Designing a nanobody against a putative thioesterase

The surface this nanobody covers is mostly one helix and a neighbouring helical patch on a putative thioesterase domain-containing protein from Balneolaceae. Every structure and binding verdict here comes from computation rather than experiment.

Target sequence: MTVAEAQDYIYTNIPITKAMGMKIEKLSNNEVQLSLPIDKNINHRGSAFGGSIDSLFLTTGWAFIRFLIDHYTPTPIIVGSRGETSFIKPVLTDFVSQLEMPDEVEIQKFLSTFERFGKARITLKAGIYEDDELYASFEGDYVVVKSPE

Starting nanobody: EVQLVESGGGLVQPGGSLRLSCAASGRTLSGSFVAWYRQAPGKGRELVAGIDLDDRTNYADSVKGRFTISRDNAKNTLYLQMNSLRPEDTAVYYCAALLHPEDADEDDEDGPKLYWGQGTLVTVSS

Computed backbone of the complex, before any changes:
């Protein structure tokens, strides 16, 4: 799954992401980044809207899971079961969610379980950084299942 | 009982080559994540190379282009071909396999377990 294919996939399957201007910047086994433009996602005080930050984080984890399982099924059901966001500093510019890549064993446990049983869970973390300083952080629990049909 | 037994370590000069083998018994490695890890003196254990469920290989940046991981399912054996060896490759090398319990189901909260071999020492020195 290329970045261009994944970009079309999120716009098709999560249409609000298009209205928000959400972009997939990087999507690989080594790095995952999604971005939002500040001008479409501004709050009443001139910083990034907290709901847009939440949406960016949740979709970051969703996109990574979709990327990981693309080989196993064309029709996964990916559900965020819990999300926790910390808003640390006001975000004033275009912003990027950086996934904290799980270690290889954690990824392989997730994939092996999904392949064998058609269902798996994983906890993912992400952050928004500027000049190596953390502005917001996220931890989310996801469940993925094969579509029944 | 699952057993992983490494072999092929030894002393080699810089620029040399070694091939490590990991023979598995008790369970098949086919369809499982398998990997080589290494531990240098005074350091933690690090991933060197792995084969995922899709038979895709992954390498640490420090060994990319020099090391090749492969698996022979008929012999139930994992290999690591190490070329252009450097002194910093000196470590104990461990074989690892990720295996589900034989009676696991979708509700098994423990999930698959990572099994380790005993290790084989590779020393790169003139």

Numbering runs sequentially along each chain and follows no antibody scheme. At the start, the binder's Phe33 in CDR1 rests on target Glu104 and Gln108, with framework Leu47 also against Glu104. In CDR2, Leu53 meets target Leu111 and Ser112, while Asp54 hydrogen-bonds to target His71 and Tyr72. CDR3 follows the target helix from Val105 to Phe117. Each step makes one or more swaps in the current lead, the best design so far.

1. Is predicted binding impaired by L98Q/E106V? Yes, severely. In the current lead's CDR3, Leu98 lies against target Gln108 and Lys109, and Glu106 against target Phe117. The variant cannot be placed reliably on the target. One swap adds polarity and the other removes a charge, and this step cannot separate their effects. Both are dropped.

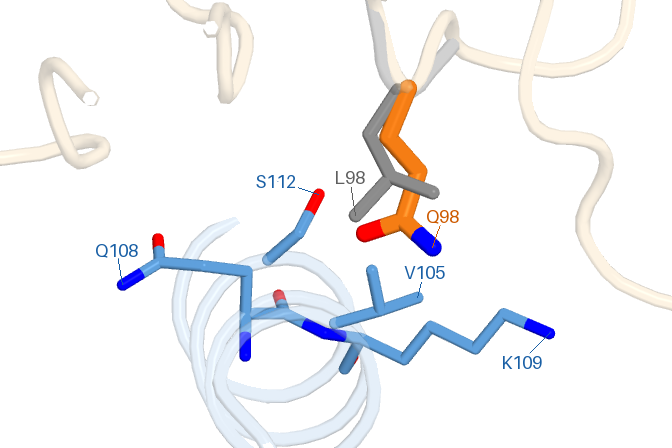
L98Q overlaid on the earlier pose near target Val105, Gln108, Lys109 and Ser112, with the old side chain gray, the new one orange and target residues blue. In every panel, a dashed line is a polar contact in that particular model; the text follows the consensus of the predictions, so the two can differ.

2. Is predicted binding lost with L98F? Yes, it declines sharply, and Leu98 stays. Its contacts with target Gln108 and Lys109 give way to an uncertain binding arrangement. Phenylalanine is also hydrophobic, so a greasy side chain is apparently not enough. The broad, rigid ring may not fit where leucine does.

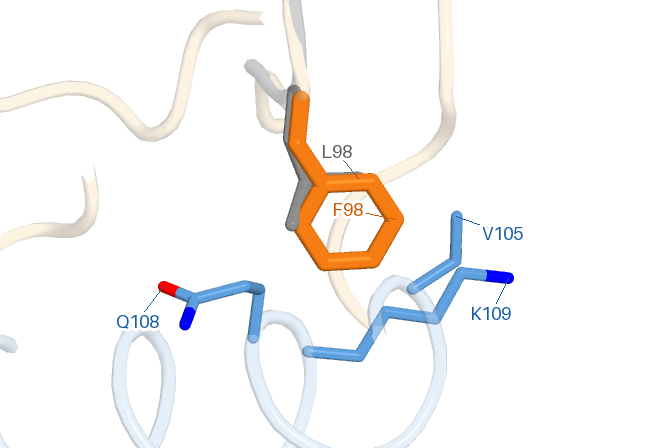
L98F overlaid on the earlier pose, beside target Val105, Gln108 and Lys109.

3. Which is predicted to bind more strongly, E106R/P112G or the current lead? The lead, by a wide margin. Its CDR3 residues Glu106 and Pro112 touch target Phe117 and Lys109, respectively, whereas the variant finds no dependable position. Reversing a charge near target Arg116 could be costly, as could loosening the loop with glycine.

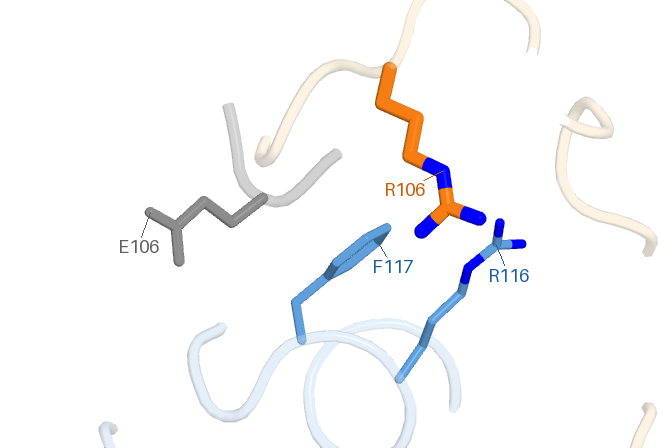
E106R overlaid on the earlier pose, with target Arg116 and Phe117.

4. Does L98E/H100Q impair modelled binding? Yes, heavily, and the pair is discarded. It puts a charge where binder Leu98 meets target Gln108 and Lys109. It also replaces CDR3's His100, which hydrogen-bonds to target Ser112 and leans on Thr113 and Arg116. No trustworthy complex emerges, and either swap could be responsible.

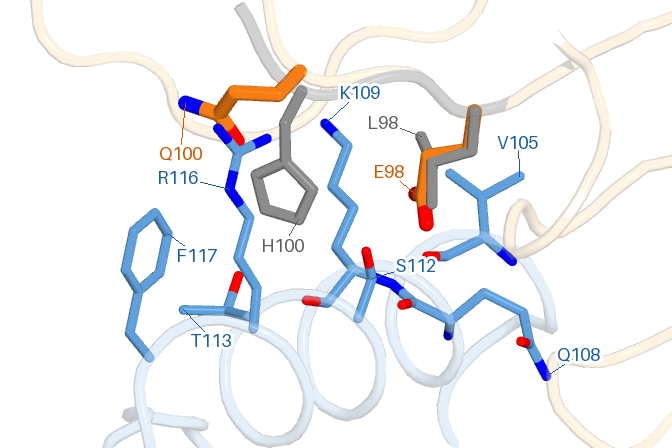
L98E/H100Q overlaid on the earlier pose, with target Gln108, Lys109, Ser112, Thr113 and Arg116.

5. Is computed binding lost with L98Q alone? Yes, it falls steeply, so the starting design remains the lead. Without leucine against target Gln108 and Lys109, the binder's placement is again unresolved. This swap is thus damaging even without E106V. Together with L98F, it suggests that the site needs both leucine's nonpolar character and its shape.

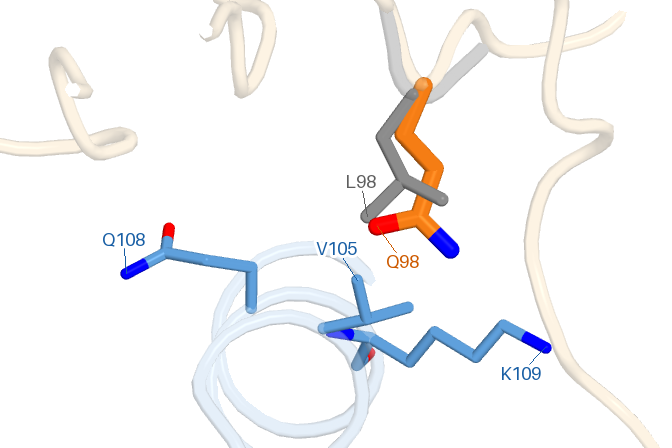
L98Q superimposed on the earlier pose, beside target Val105, Gln108 and Lys109.

6. Rank P112Y against the current lead: which is expected to bind more strongly? The variant appears stronger and becomes the lead. Binder Pro112 touches target Lys109, while the tyrosine lies across target Ser112, Thr113 and Arg116. Elsewhere in CDR3, Glu109 replaces Glu106 against target Phe117, and His100 loses its hydrogen bond to target Ser112 and its contact with Thr113. The ring's wider coverage of the helix probably outweighs these losses.

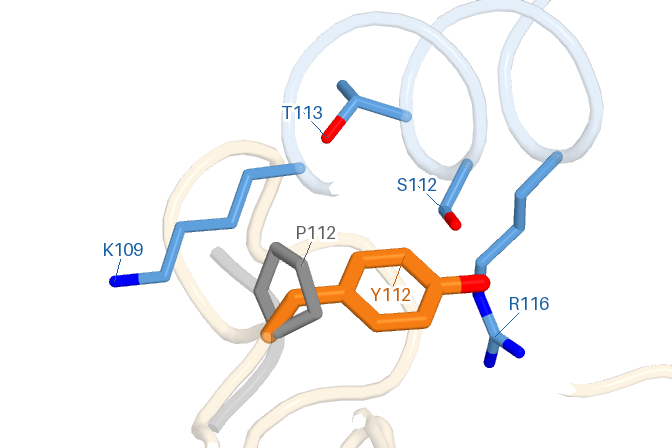
P112Y with target Lys109, Ser112, Thr113 and Arg116.

7. Is predicted binding impaired by L114F? Yes, greatly, so Leu114 is kept. This CDR3 leucine sits against target Val105, a pairing of two aliphatic side chains. With phenylalanine, the model cannot settle on a complex. The ring may be too bulky for that spot or may disturb the loop.

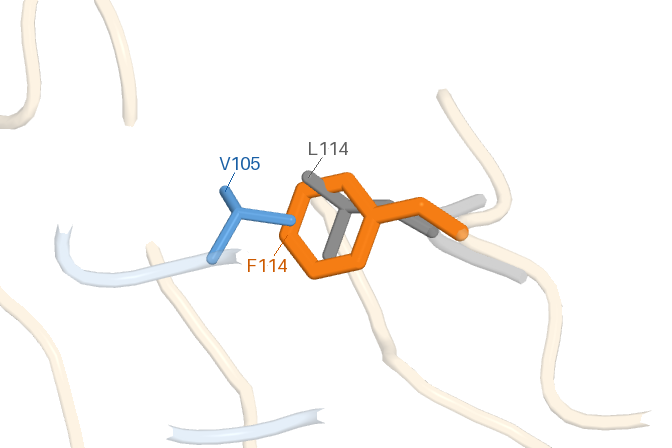
L114F beside target Val105.

8. Is modelled binding lost with D52K/D54L? No, it is roughly preserved, though the lead does not change. In CDR2, Asp52 only grazes target Gln108, whereas Lys52 rests on both Glu104 and Gln108. Binder Leu54 contacts target His71 in place of aspartate's hydrogen bond and packing with Tyr72. The backbone of binder Leu53 also gains a hydrogen bond to target Gln108. Gains and losses seem to cancel.

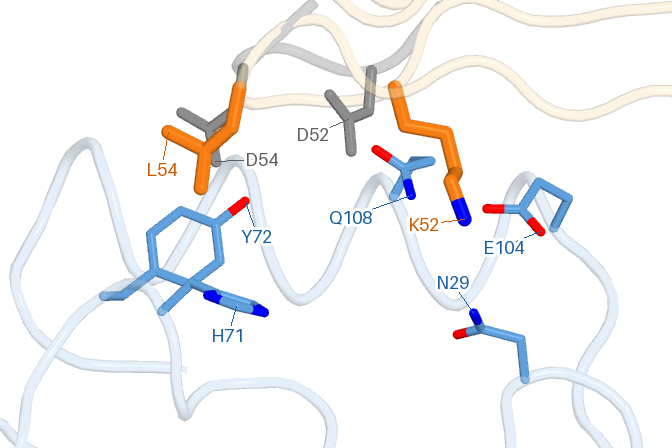
D52K/D54L with target Asn29, His71, Tyr72, Glu104 and Gln108.

9. Between Y112N and the current lead, which has the stronger computed binding? The lead, by far. Its Tyr112 spans target Ser112, Thr113 and Arg116, while the asparagine variant has no convincing placement. A small polar amide probably supplies neither tyrosine's broad surface nor the original proline's rigidity.

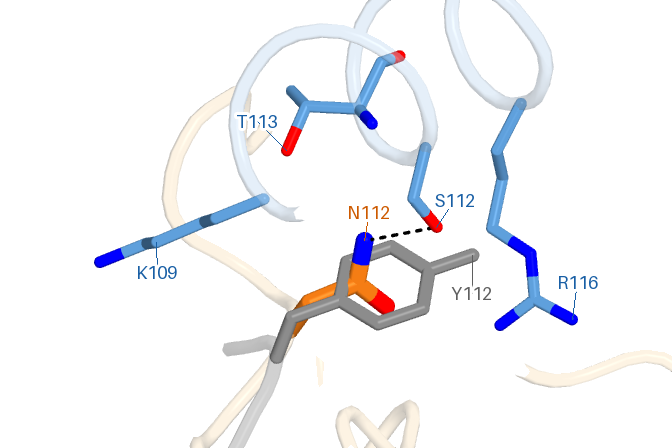
Y112N with target Lys109, Ser112, Thr113 and Arg116.

10. Is predicted binding impaired by D54R? Not at all; it is enhanced, and the swap carries forward. Binder Asp54 hydrogen-bonds to target Tyr72. Arginine gives up that bond but still lies against the ring, hydrogen-bonds to the backbone of target His71 and forms a salt bridge with target Glu115. The backbone of binder Glu106 also gains a hydrogen bond to target Arg116. Greater reach and a positive charge plausibly suit this CDR2 position.

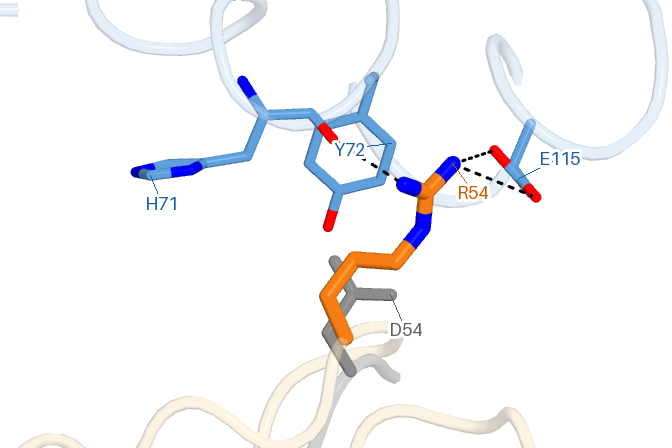
D54R with target His71, Tyr72 and Glu115.

11. Is computed binding lost with D107S? Yes, it declines, and Asp107 stays. Either residue at this CDR3 position merely brushes target Phe117, so the effect looks indirect. Binder Glu106 loses its backbone hydrogen bond to target Arg116, and binder Glu109 loses a salt bridge with target Lys119. A new hydrogen bond from the Glu109 backbone to target Thr113 apparently does not compensate. Aspartate may help hold the loop's shape.

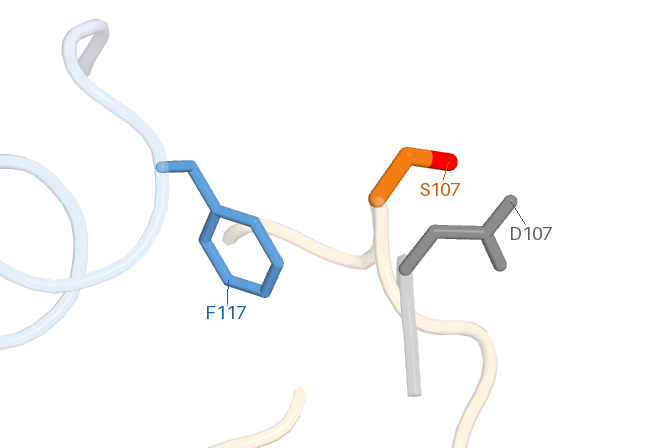
D107S beside target Phe117.

12. How does F33R rank against the current lead in predicted binding? Far below it, so Phe33 is retained. This CDR1 ring lies on target Glu104 and Gln108, and arginine leaves the complex poorly defined. A nearby glutamate does not guarantee a useful salt bridge: these target side chains may serve mainly as a surface for a flat ring.

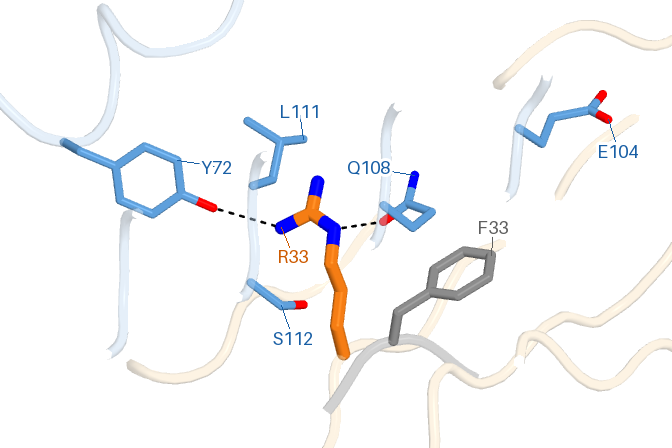
F33R with target Tyr72, Glu104, Gln108, Leu111 and Ser112.

13. Does D52S/E106Y impair modelled binding? Yes, severely, and neither swap is kept. Binder Ser52 hydrogen-bonds to target Gln108, which Asp52 scarcely reaches. Binder Tyr106, however, lacks Glu106's backbone hydrogen bond to target Arg116 and only skims Phe117, while binder Glu109 also loses its packing against that ring. A disturbed CDR3 is a possible cause, but the contacts do not fully explain so large a drop.

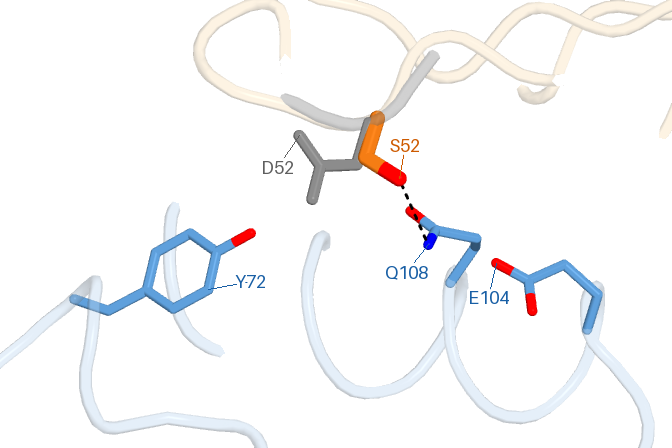
D52S with target Tyr72, Glu104 and Gln108.

14. Is predicted binding lost with L53I/R56Y? No, it improves, and this CDR2 pair joins the lead. Binder Leu53 touches target Tyr72, Ser112 and Glu115, whereas Ile53 sits on Leu111 and Ser112 and makes a backbone hydrogen bond to Gln108. Binder Tyr56 gives up arginine's hydrogen bond to target His71 and hardly reaches Asn29. Binder Asp52 now hydrogen-bonds to target Gln108, despite lying near the like charge of Glu104. Binder Arg54 loses its links to target Tyr72, Glu115 and the His71 backbone. Better seating around Gln108 may explain the gain, but neither swap can be credited alone.

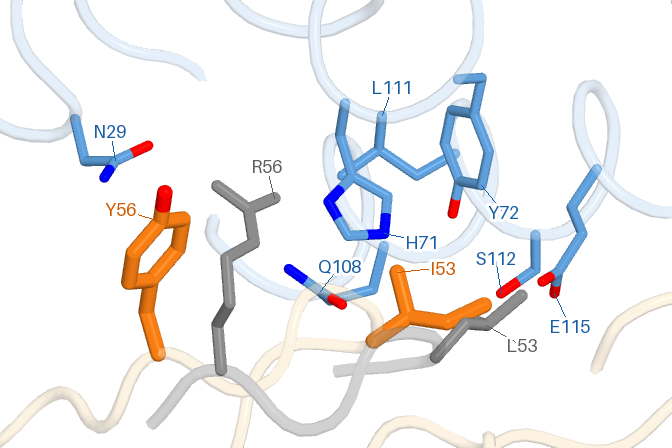
L53I/R56Y with target Asn29, His71, Tyr72, Gln108, Leu111, Ser112 and Glu115.

15. Is computed binding impaired by F33H/I53K? Yes, and the lead stands. Binder His33 keeps phenylalanine's contact with target Gln108 but loses Glu104. Binder Lys53 retains isoleucine's contacts and adds a salt bridge with target Glu115. The smaller, more polar ring or the charge beside target Leu111 may cost more than that bridge returns.

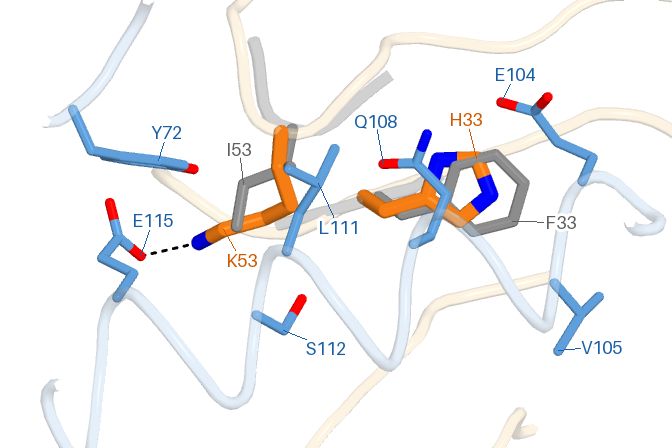
F33H/I53K with target Glu104, Gln108, Leu111, Ser112 and Glu115.

16. Is modelled binding lost with L114K? Yes, it drops sharply, and the swap is rejected. Binder Leu114 now has only a glancing contact with target Val105, yet lysine leaves no reliable complex. So light a contact does not explain the result. Since phenylalanine also fares badly, leucine may be supporting the shape of CDR3.

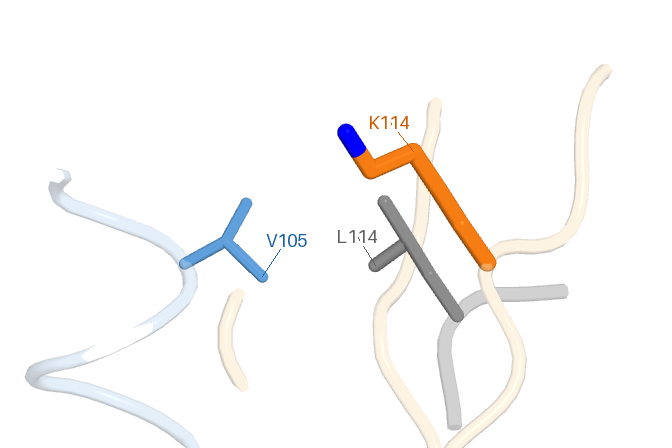
L114K beside target Val105.

17. Rank E109W against the current lead: which is predicted to bind more strongly? The lead does. Its CDR3 Glu109 rests on target Phe117 and Lys119 and forms salt bridges with Lys119 and Arg121. Tryptophan spreads over target Thr113, Phe117, Lys119, Ala120 and Arg121 and adds a backbone hydrogen bond to Thr113, but forfeits the bridges. At this basic patch, complementary charge seems worth more than extra surface.

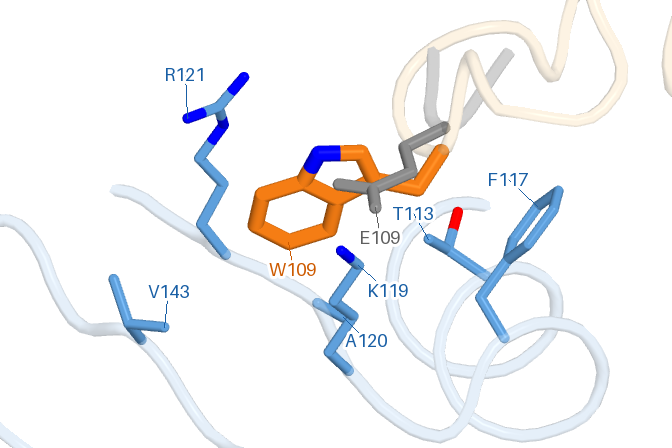
E109W with target Thr113, Phe117, Lys119, Ala120 and Arg121.

18. Is predicted binding impaired by Y56A/Y112D? Yes, drastically, and both swaps are dropped. Binder Tyr56 just brushes target Asn29, while binder Tyr112 covers target Ser112, Thr113 and Arg116 and hydrogen-bonds to the Ser112 backbone. The variant cannot be positioned with confidence. Losing Tyr112 is the likelier cause, given Y112N, although Y56A is not tested alone.

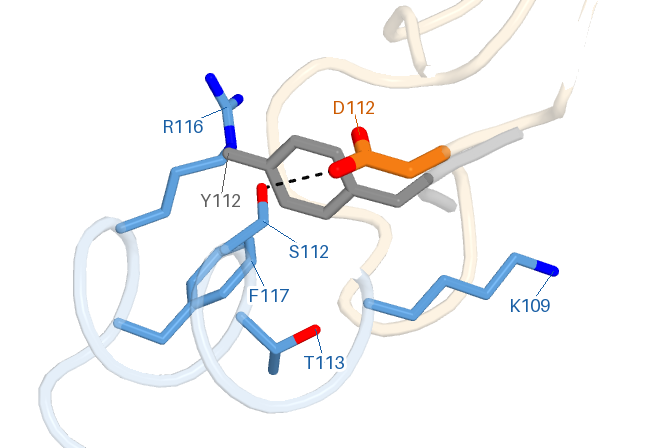
Y112D with target Lys109, Ser112, Thr113, Arg116 and Phe117.

The best design overall comes from step 14 and carries L53I/D54R/R56Y/P112Y. It is predicted to bind far better than the start, with a confidently modelled interface.

Final nanobody: EVQLVESGGGLVQPGGSLRLSCAASGRTLSGSFVAWYRQAPGKGRELVAGIDIRDYTNYADSVKGRFTISRDNAKNTLYLQMNSLRPEDTAVYYCAALLHPEDADEDDEDGYKLYWGQGTLVTVSS

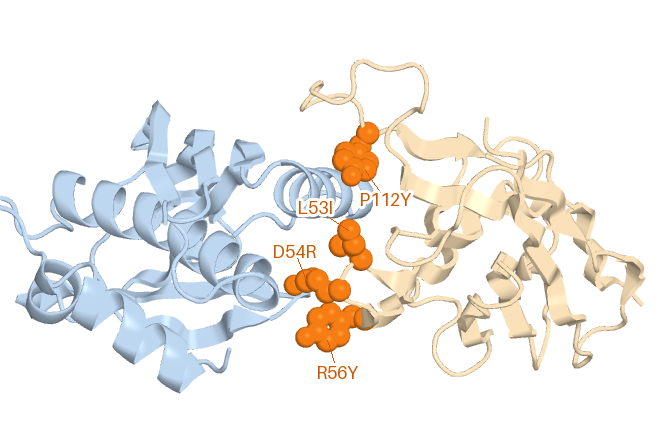
The whole final complex, with the target pale blue, the binder pale orange and side chains that differ from the start as orange spheres.

For this target, the predictions favor closely fitted aromatic and aliphatic side chains along the main helix. Binder Phe33 covers target Glu104 and Gln108, binder Leu98 meets target Gln108 and Lys109, and binder Tyr112 spans target Ser112, Thr113 and Arg116. Binder Ile53 sits on target Leu111 and Ser112, and its backbone joins binder Asp52 in hydrogen-bonding to target Gln108.

Around that core, they favor long charged side chains. Binder Glu109 pairs with target Lys119 and Arg121, while binder Arg54 ends up hydrogen-bonded to target Asn29 and resting on His71 and Leu111. They also favor keeping binder Asp107 and Leu114, which may shape CDR3 despite their faint contacts.

The swaps to avoid, by these predictions, are polar or aromatic replacements for binder Leu98 and Leu114, arginine at binder position 33, small polar residues at 112, and bulk in place of the negative charge at 109.